Interviewer: The binder covers a patch of helices and loops where acidic side chains lie among methionines, valines and other nonpolar residues. That surface belongs to a carrier domain-containing protein from Bacteroidota, possibly shown as a single domain, and the binder is a nanobody.

The target sequence is: MTMKNQAIAIKRPLQDQIVNTISWTLNIAPQRLLPYTHFVDDLHLDDLDMMLLIAALENHLDVYLTPEQVASIETIADVTRCFSSN

The starting nanobody is: QVQLVESGGGLVQTGGSLRLSCAASGRTFSLKAMGWFRQAPGKEREFVSSIRLSSGRTFYANSVKGRFTISRDNAKNTVYLQMNSLKAEDTAVYYCAAREGGGFFFSREELFSYWGQGTQVTVSS

Backbone model:
């Protein structure tokens, strides 16, 4: 945080931010979070896990998804797509 | 556009069985899940069962687990609800519903965009 808070110094791709938030929130190794990884079929998340994850992402990114957007999320790449539409 | 047509409703005695069918037509390739909801007189519509069309994974309300089975025929764009061991409290209008979102929350009716007209199921003693 800080004066290295040069706004330009920390511009990670949105997908990296999403993967890091997912990894931290759900305690899943980043190596398992590939763009095509399925939350249900590969990671075995339930609705509660997804609710927790979406809330964490919304708070971190200050972007809020519609119920239809949340319902469309099957993979890591879908999350990036949904949050990239500021 | 997707149209859903239910069939198979009727009058049945307690302990009996019925099989509901729901045929989807139109832009069915966009559908990711289908399911059944029901509404009894004077009550809110409630989730019964749903199925993810890609994987075939099924979901059930606790009140119907072990008695009802959802299945599908991929070739016919049709889902079925086999209802066994029927009880008076199963009396309701049963609605077929479908959605384009394939991710989560397959019991939440607000996430289903397409609905049939409903078919009456009456369970008498």
């Amino acid at each position: 945080m800080t004066m290295k808070n040069q706004a330009i110094a920390i511009k990670r791709p949105l997908q990296d931010q999403i993967v890091n938030t997912i990894s931290w929130t759900l305690n899943i190794a980043p190596q398992r979070l590939l763009p095509y990884t399925h939350f249900v079929d590969d990671l075995h998340l339930d609705d509660l896990d997804m609710m927790l994850l979406i809330a964490a992402l919304e708070n971190h990114l200050d972007v809020y998804l519609t119920p239809e957007q949340v319902a469309s999320i099957e993979t890591i790449a879908d999350v990036t797509r949904c949050f990239s539409s500021n | 556009q997707v149209q859903l047509v239910e069939s198979g409703g009727g009058l049945v005695q307690t302990g009996g069985s019925l099989r509901l069918s729901c045929a989807a037509s139109g832009r069915t390739f966009s559908l990711k899940a289908m399911g059944w909801f029901r509404q009894a007189p004077g009550k809110e519509r409630e989730f019964v069962s749903s199925i993810r069309l890609s994987s075939g994974r099924t979901f059930y309300a606790n009140s119907v687990k072990g008695r009802f089975t959802i299945s599908r025929d991929n070739a016919k764009n049709t889902v079925y609800l086999q209802m066994n061991s029927l009880k008076a409290e199963d009396t309701a209008v049963y609605y077929c519903a479908a959605r384009e979102g394939g991710g989560f929350f397959f019991s939440r009716e607000e996430l289903f965009s397409y609905w049939g007209q409903g078919t009456q199921v009456t369970v008498s003693s």

How should the variants be read?

Designer: Every effect on binding, like every structure here, is computed rather than measured. Each variant is compared with the template, the best design so far. Numbering runs sequentially along each chain and follows no antibody scheme, and all substitutions are in the binder.

Interviewer: Take L to V at position 111, in CDR3. The leucine rests against target P67 and A71. What happens?

Designer: Predicted affinity is lower, and the variant has no reliable placement on the target. Valine is shorter and branches nearer the backbone, so it may fail to reach those residues.

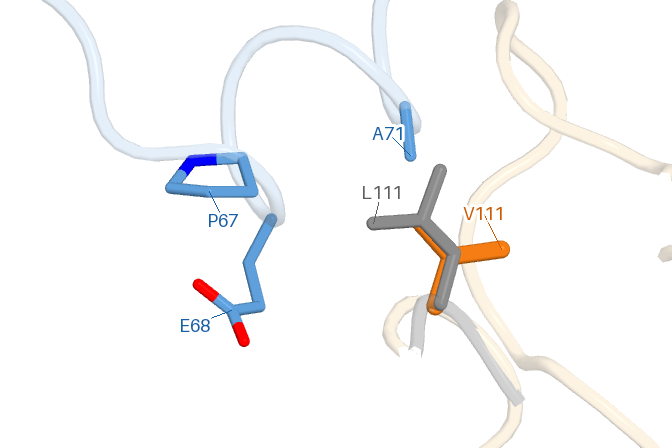
L to V at position 111 is overlaid on the earlier pose near target P67, E68 and A71, with the old side chain gray, the new one orange and target residues blue. The close-ups each come from a single predicted structure, whose polar contacts are dashed; the text goes by what most predictions agree on, which may be fewer bonds.

Interviewer: What about R to H at position 52, F to R at position 104 and F to M at position 105? In CDR2, R52 forms salt bridges with target D41 and E74. In CDR3, F104 lies against target F39, V40, L45, D46 and M50, while F105 meets target D47, M50, M51 and V70.

Designer: The calculation strongly disfavors the combination and gives no dependable pose. Putting a charge in the largely nonpolar site of F104 could be costly, but no substitution is isolated.

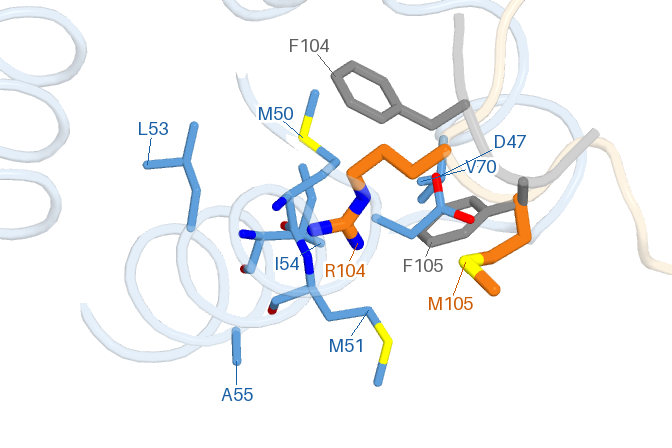
F to R at position 104 and F to M at position 105 are overlaid on the earlier pose near target D47, M50 and M51.

Interviewer: And F to Y at position 105 alone? Besides its packing, F105 makes a backbone hydrogen bond to target D47.

Designer: This variant has lower predicted affinity, and its pose is uncertain. Tyrosine adds only a hydroxyl, which may be poorly accommodated beside the target's methionines and valine.

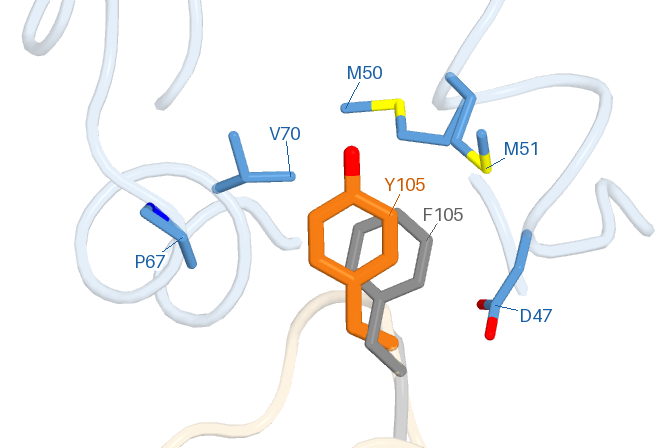
F to Y at position 105 is shown with target D47, M50, M51 and V70.

Interviewer: G102 in CDR3 shares a backbone hydrogen bond with target A71. How does G to S at position 102 fare?

Designer: It is disfavored by the calculation, with no trustworthy pose. Glycine allows backbone angles that other residues resist, and the loop may need that freedom here.

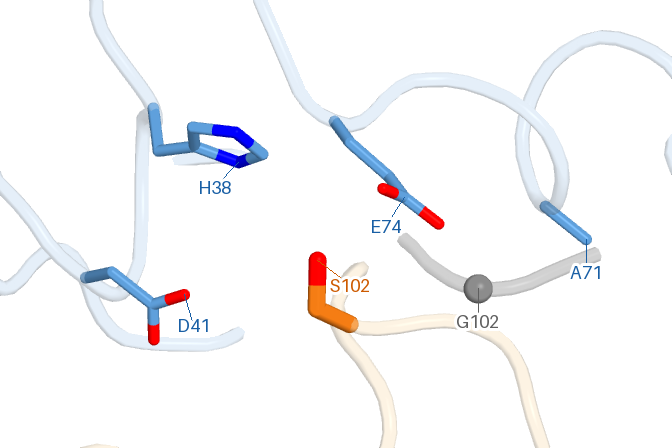
G to S at position 102 appears with target H38, D41, A71 and E74.

Interviewer: What does F to W at position 105 do, where the phenyl ring meets target M50, M51 and V70?

Designer: Predicted affinity is lower. The new contacts are unresolved, but the larger indole ring may not fit the space that phenylalanine fills.

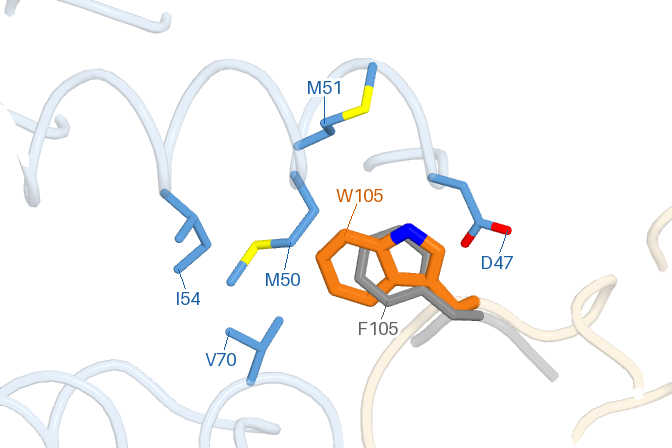
F to W at position 105 is drawn with target M50, M51, I54 and V70.

Interviewer: Consider R to M at position 57, G to M at position 103 and F to L at position 104. R57 in CDR2 touches target V40, G103 in CDR3 bonds backbone to backbone with target A71, and F104 fills the site beside target F39 and M50.

Designer: Predicted affinity is much lower, and no convincing pose emerges. Crowding at the glycine and loss of the aromatic ring are both plausible causes, though the effects cannot be separated.

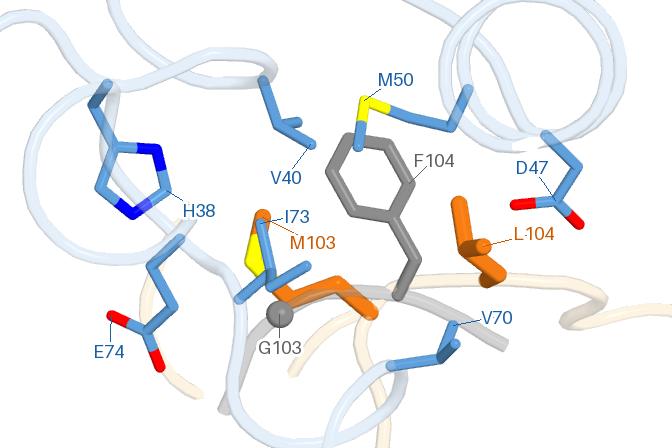
F to L at position 104 and G to M at position 103 appear with target V40, M50, I73 and E74.

Interviewer: Another variant has G to K at position 102, F to D at position 105 and L to F at position 111. The glycine bonds to target A71, the phenylalanine lies on the target's methionines, and the leucine meets target P67 and A71.

Designer: It is heavily disfavored by the calculation and cannot be placed reliably. Aspartate would bring negative charge close to target D47, although either other substitution could also contribute.

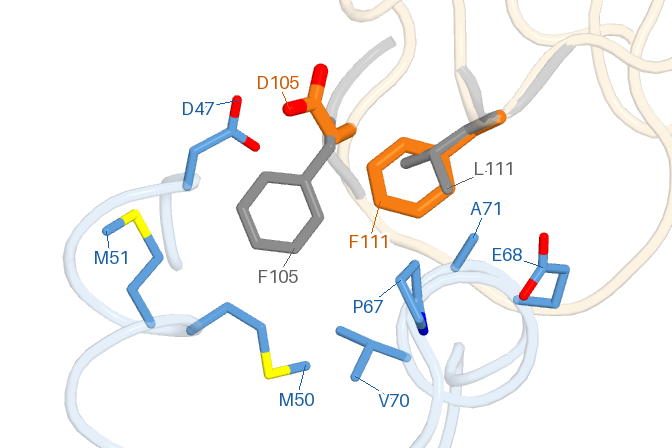
F to D at position 105 and L to F at position 111 are overlaid on the earlier pose near target D47, M50, P67 and A71.

Interviewer: What of F to K at position 105, given that the ring touches target D47 as well as the methionines?

Designer: Lysine gives lower predicted affinity and no settled pose. Any attraction to target D47 apparently fails to make up for losing a flat, nonpolar ring.

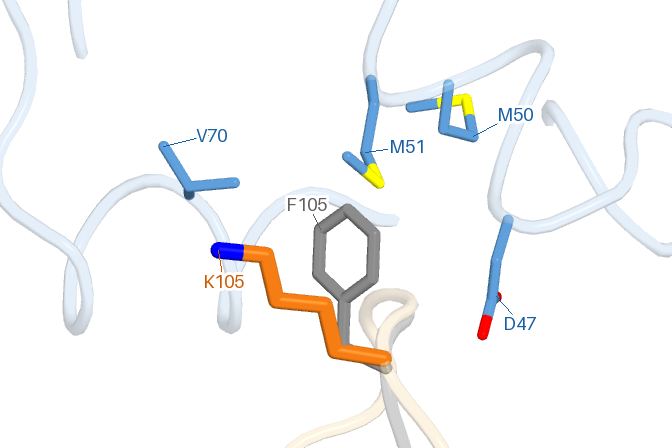
F to K at position 105 is shown with target D47, M50, M51 and V70.

Interviewer: How about R to S at position 52, replacing the arginine that pairs with target D41 and E74?

Designer: Predicted affinity is much higher, and this variant becomes the template. S52 has no persistent target contact, and binder R57 loses its contact with target V40, so the contacts do not explain the gain. Perhaps accommodating the long arginine costs more than its salt bridges return.

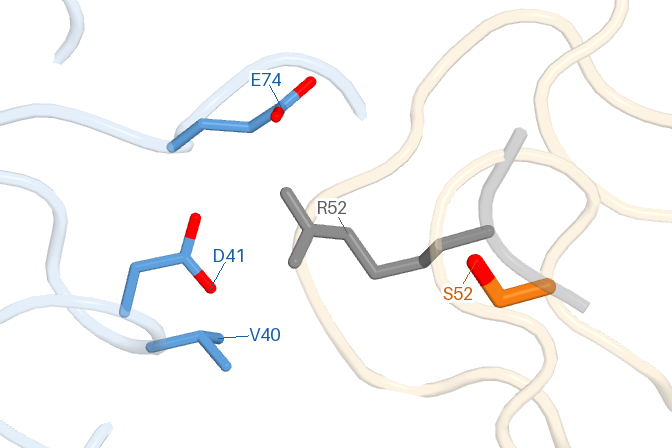
R to S at position 52 appears with target V40, D41 and E74.

Interviewer: On that template, what does F to Y at position 104 do? The ring sits among target F39, V40, L45, D46 and M50.

Designer: The calculation strongly disfavors it. Yet tyrosine keeps those contacts, adds target D47, and hydrogen bonds to the backbone of target F39, V40 and L45. The contacts alone do not account for the drop. Burying a hydroxyl means stripping away its water, a cost that may go unrepaid in this loop geometry.

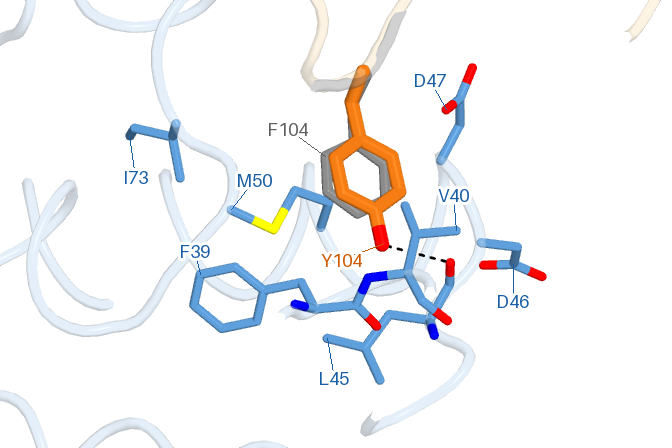
F to Y at position 104 is drawn with target F39, V40, L45 and M50.

Interviewer: Within CDR3, take G to W at position 101, G to V at position 103 and E to Y at position 110. G101 grazes target A71 and S72, G103 bonds to the target backbone at A71, and E110 brushes target P67.

Designer: Together they give much lower predicted affinity and no credible pose. Bulky replacements for the glycines could distort the loop, but individual blame cannot be assigned.

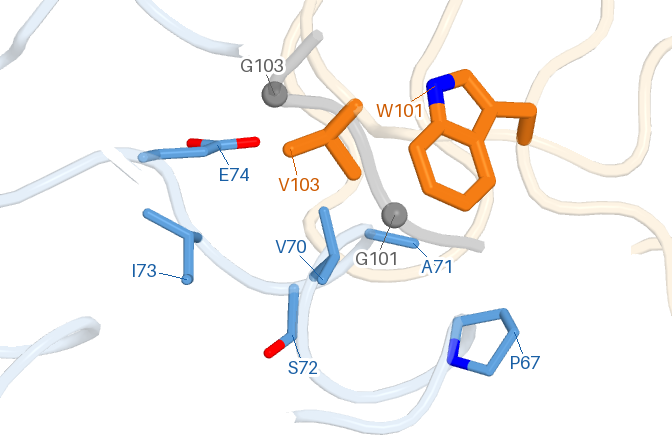
G to V at position 103 and G to W at position 101 appear with target A71, S72 and E74.

Interviewer: And G to M at position 101, F to W at position 104 and F to R at position 105? G101 skims target A71 and S72, and both rings touch target M50, with F105 also reaching target I54 in this template.

Designer: That set is strongly disfavored by the calculation, and its placement is unclear. Replacing both phenyl rings probably disrupts the nonpolar packing, though the methionine may matter too.

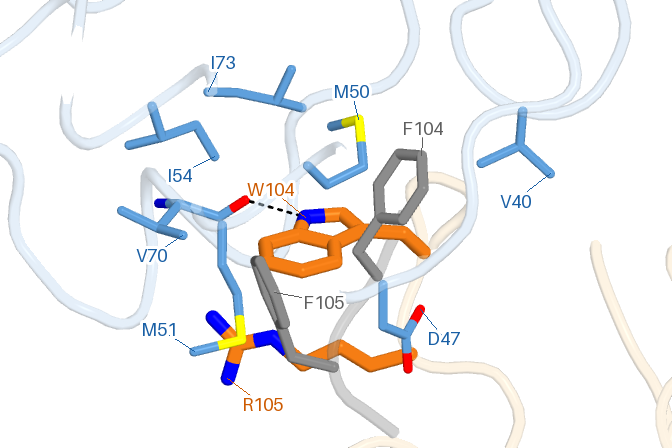
F to W at position 104 and F to R at position 105 are shown with target V40, D47, M50 and I54.

Interviewer: What about G to T at position 101 alone, where glycine makes only light contact with target A71 and S72?

Designer: The calculation favors it, so T101 joins S52 in the template. Threonine settles against both target residues. Binder G102 loses its backbone hydrogen bond with target A71, but binder F104 gains one. Binder F105 now touches that alanine too, and binder R57 returns to target V40. The small branched side chain seems to add packing while shifting how the loop sits.

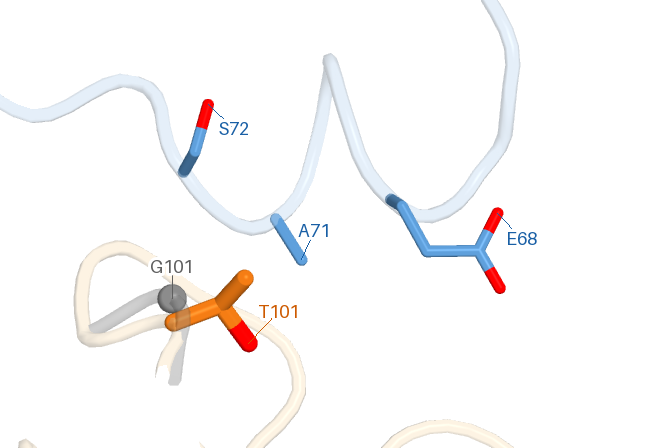
G to T at position 101 appears with target E68, A71 and S72.

Interviewer: G103 still bonds to the backbone of target A71. What follows from G to A at position 103?

Designer: Predicted affinity is far lower. Alanine touches target E74, but the backbone bond disappears, and binder F104 and F105 also lose their links to target A71. Even a methyl group appears to disturb this close approach, consistent with the results for combinations carrying methionine or valine here.

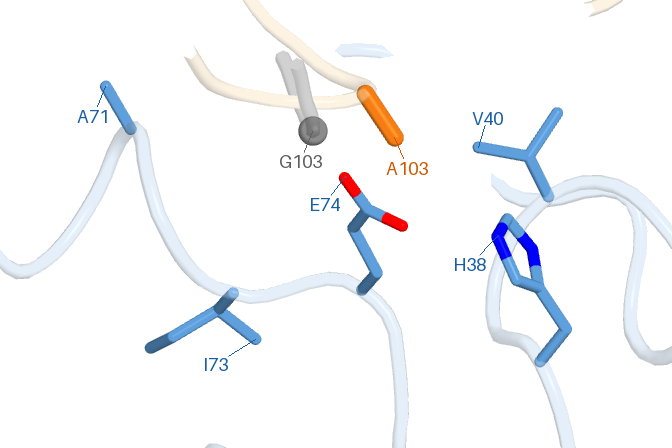
G to A at position 103 is drawn with target A71, I73 and E74.

Interviewer: How does F to Y at position 104 fare with T101 present? The phenylalanine occupies the same site and now also bonds to the backbone of target A71.

Designer: Predicted affinity is about the same, so the template stays. Tyrosine retains those interactions, touches target D47 and hydrogen bonds to the backbone of target L45. The earlier penalty is absent, which suggests that T101 seats the loop in a way that tolerates the hydroxyl.

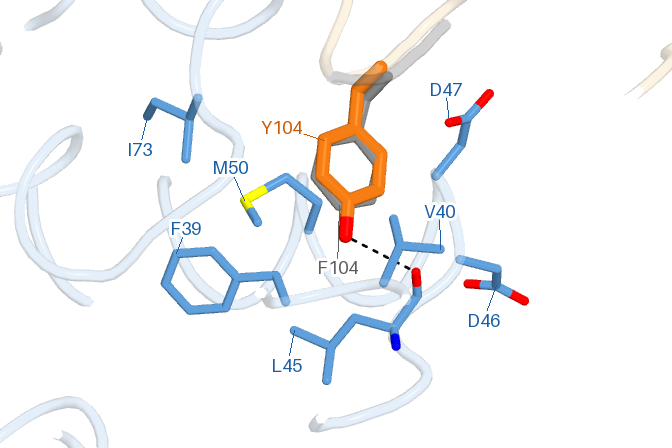
F to Y at position 104 is shown with target V40, L45, D47 and M50.

Interviewer: F106 in CDR3 only brushes target D47. What does F to L at position 106 do?

Designer: It is disfavored by the calculation. Leucine makes the same faint contact, and K32 in the binder's CDR1 gains a salt bridge with target E74 relative to the template. However, binder G103, F104 and F105 lose their interactions with target A71. I infer that the ring helps hold the loop in shape.

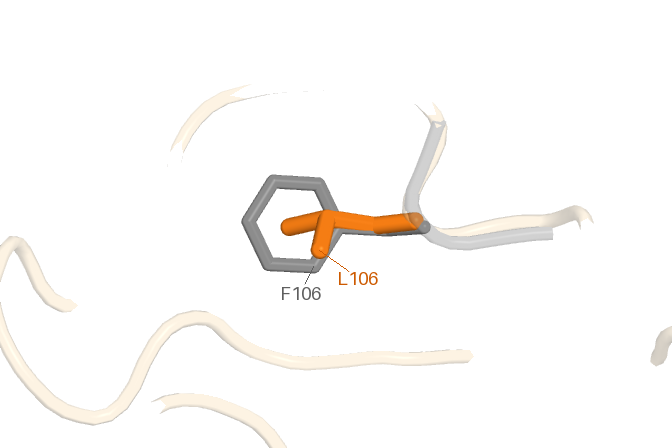
F to L at position 106 is shown with no target residue near enough to draw.

Interviewer: Consider L to I at position 31, S to R at position 54 and F to Y at position 104. L31 in CDR1 and S54 in CDR2 have no lasting target contact, while F104 lies in its site beside target V40 and M50.

Designer: Predicted affinity is higher, and all three enter the template. I31 still makes no stable contact. R54 rests against target H38, hydrogen bonds to it, and forms salt bridges with target D41 and E74. Y104 again adds contact with target D47 and a bond to the backbone of target L45. Since tyrosine alone is neutral on the same template, arginine pairing with the acidic residues is a plausible source of the gain, but it is not isolated from the other substitutions.

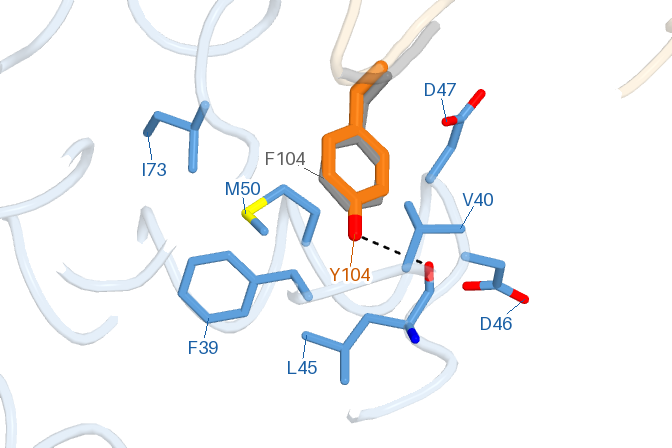
F to Y at position 104 appears with target F39, L45, D46 and D47.

Interviewer: Which design comes out best overall?

Designer: The one carrying I31, S52, R54, T101 and Y104. Its predicted affinity is much higher than that of the starting nanobody, and its interface is modelled with confidence.

Its sequence is: QVQLVESGGGLVQTGGSLRLSCAASGRTFSIKAMGWFRQAPGKEREFVSSISLRSGRTFYANSVKGRFTISRDNAKNTVYLQMNSLKAEDTAVYYCAARETGGYFFSREELFSYWGQGTQVTVSS

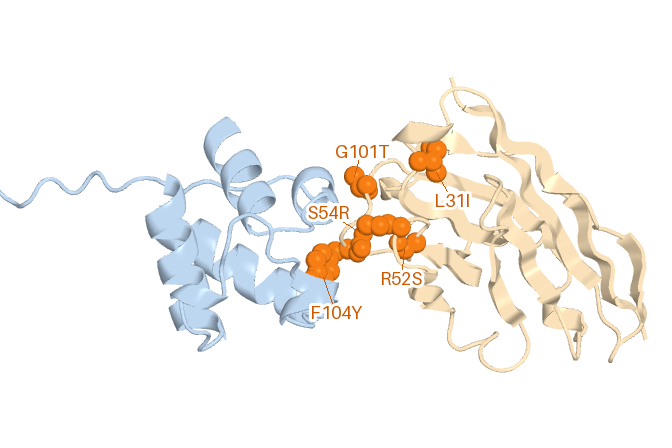
The whole final complex shows the target in pale blue and the binder in pale orange, with side chains that differ from the start as orange spheres.

Interviewer: What does this target want from a binder?

Designer: The predictions favor a CDR3 that lays two aromatic rings across the surface around target V40, M50 and M51 while bonding to the backbone of target A71. Binder position 105 does best with phenylalanine, ahead of tyrosine, tryptophan or lysine. Position 104 takes phenylalanine, or tyrosine when T101 is present. Around them, the calculation prefers threonine at 101, glycines at 102 and 103, phenylalanine at 106, and leucine at 111 against target P67, E68 and A71.

In CDR2, the favored arrangement has a small serine at 52 and R57 against target V40. Less certainly, it includes arginine at 54 reaching target H38, D41 and E74. The predictions argue against charges at the two central aromatic positions, side chains on the two glycines, and trimming a residue such as binder F106 merely because it has little contact with the target.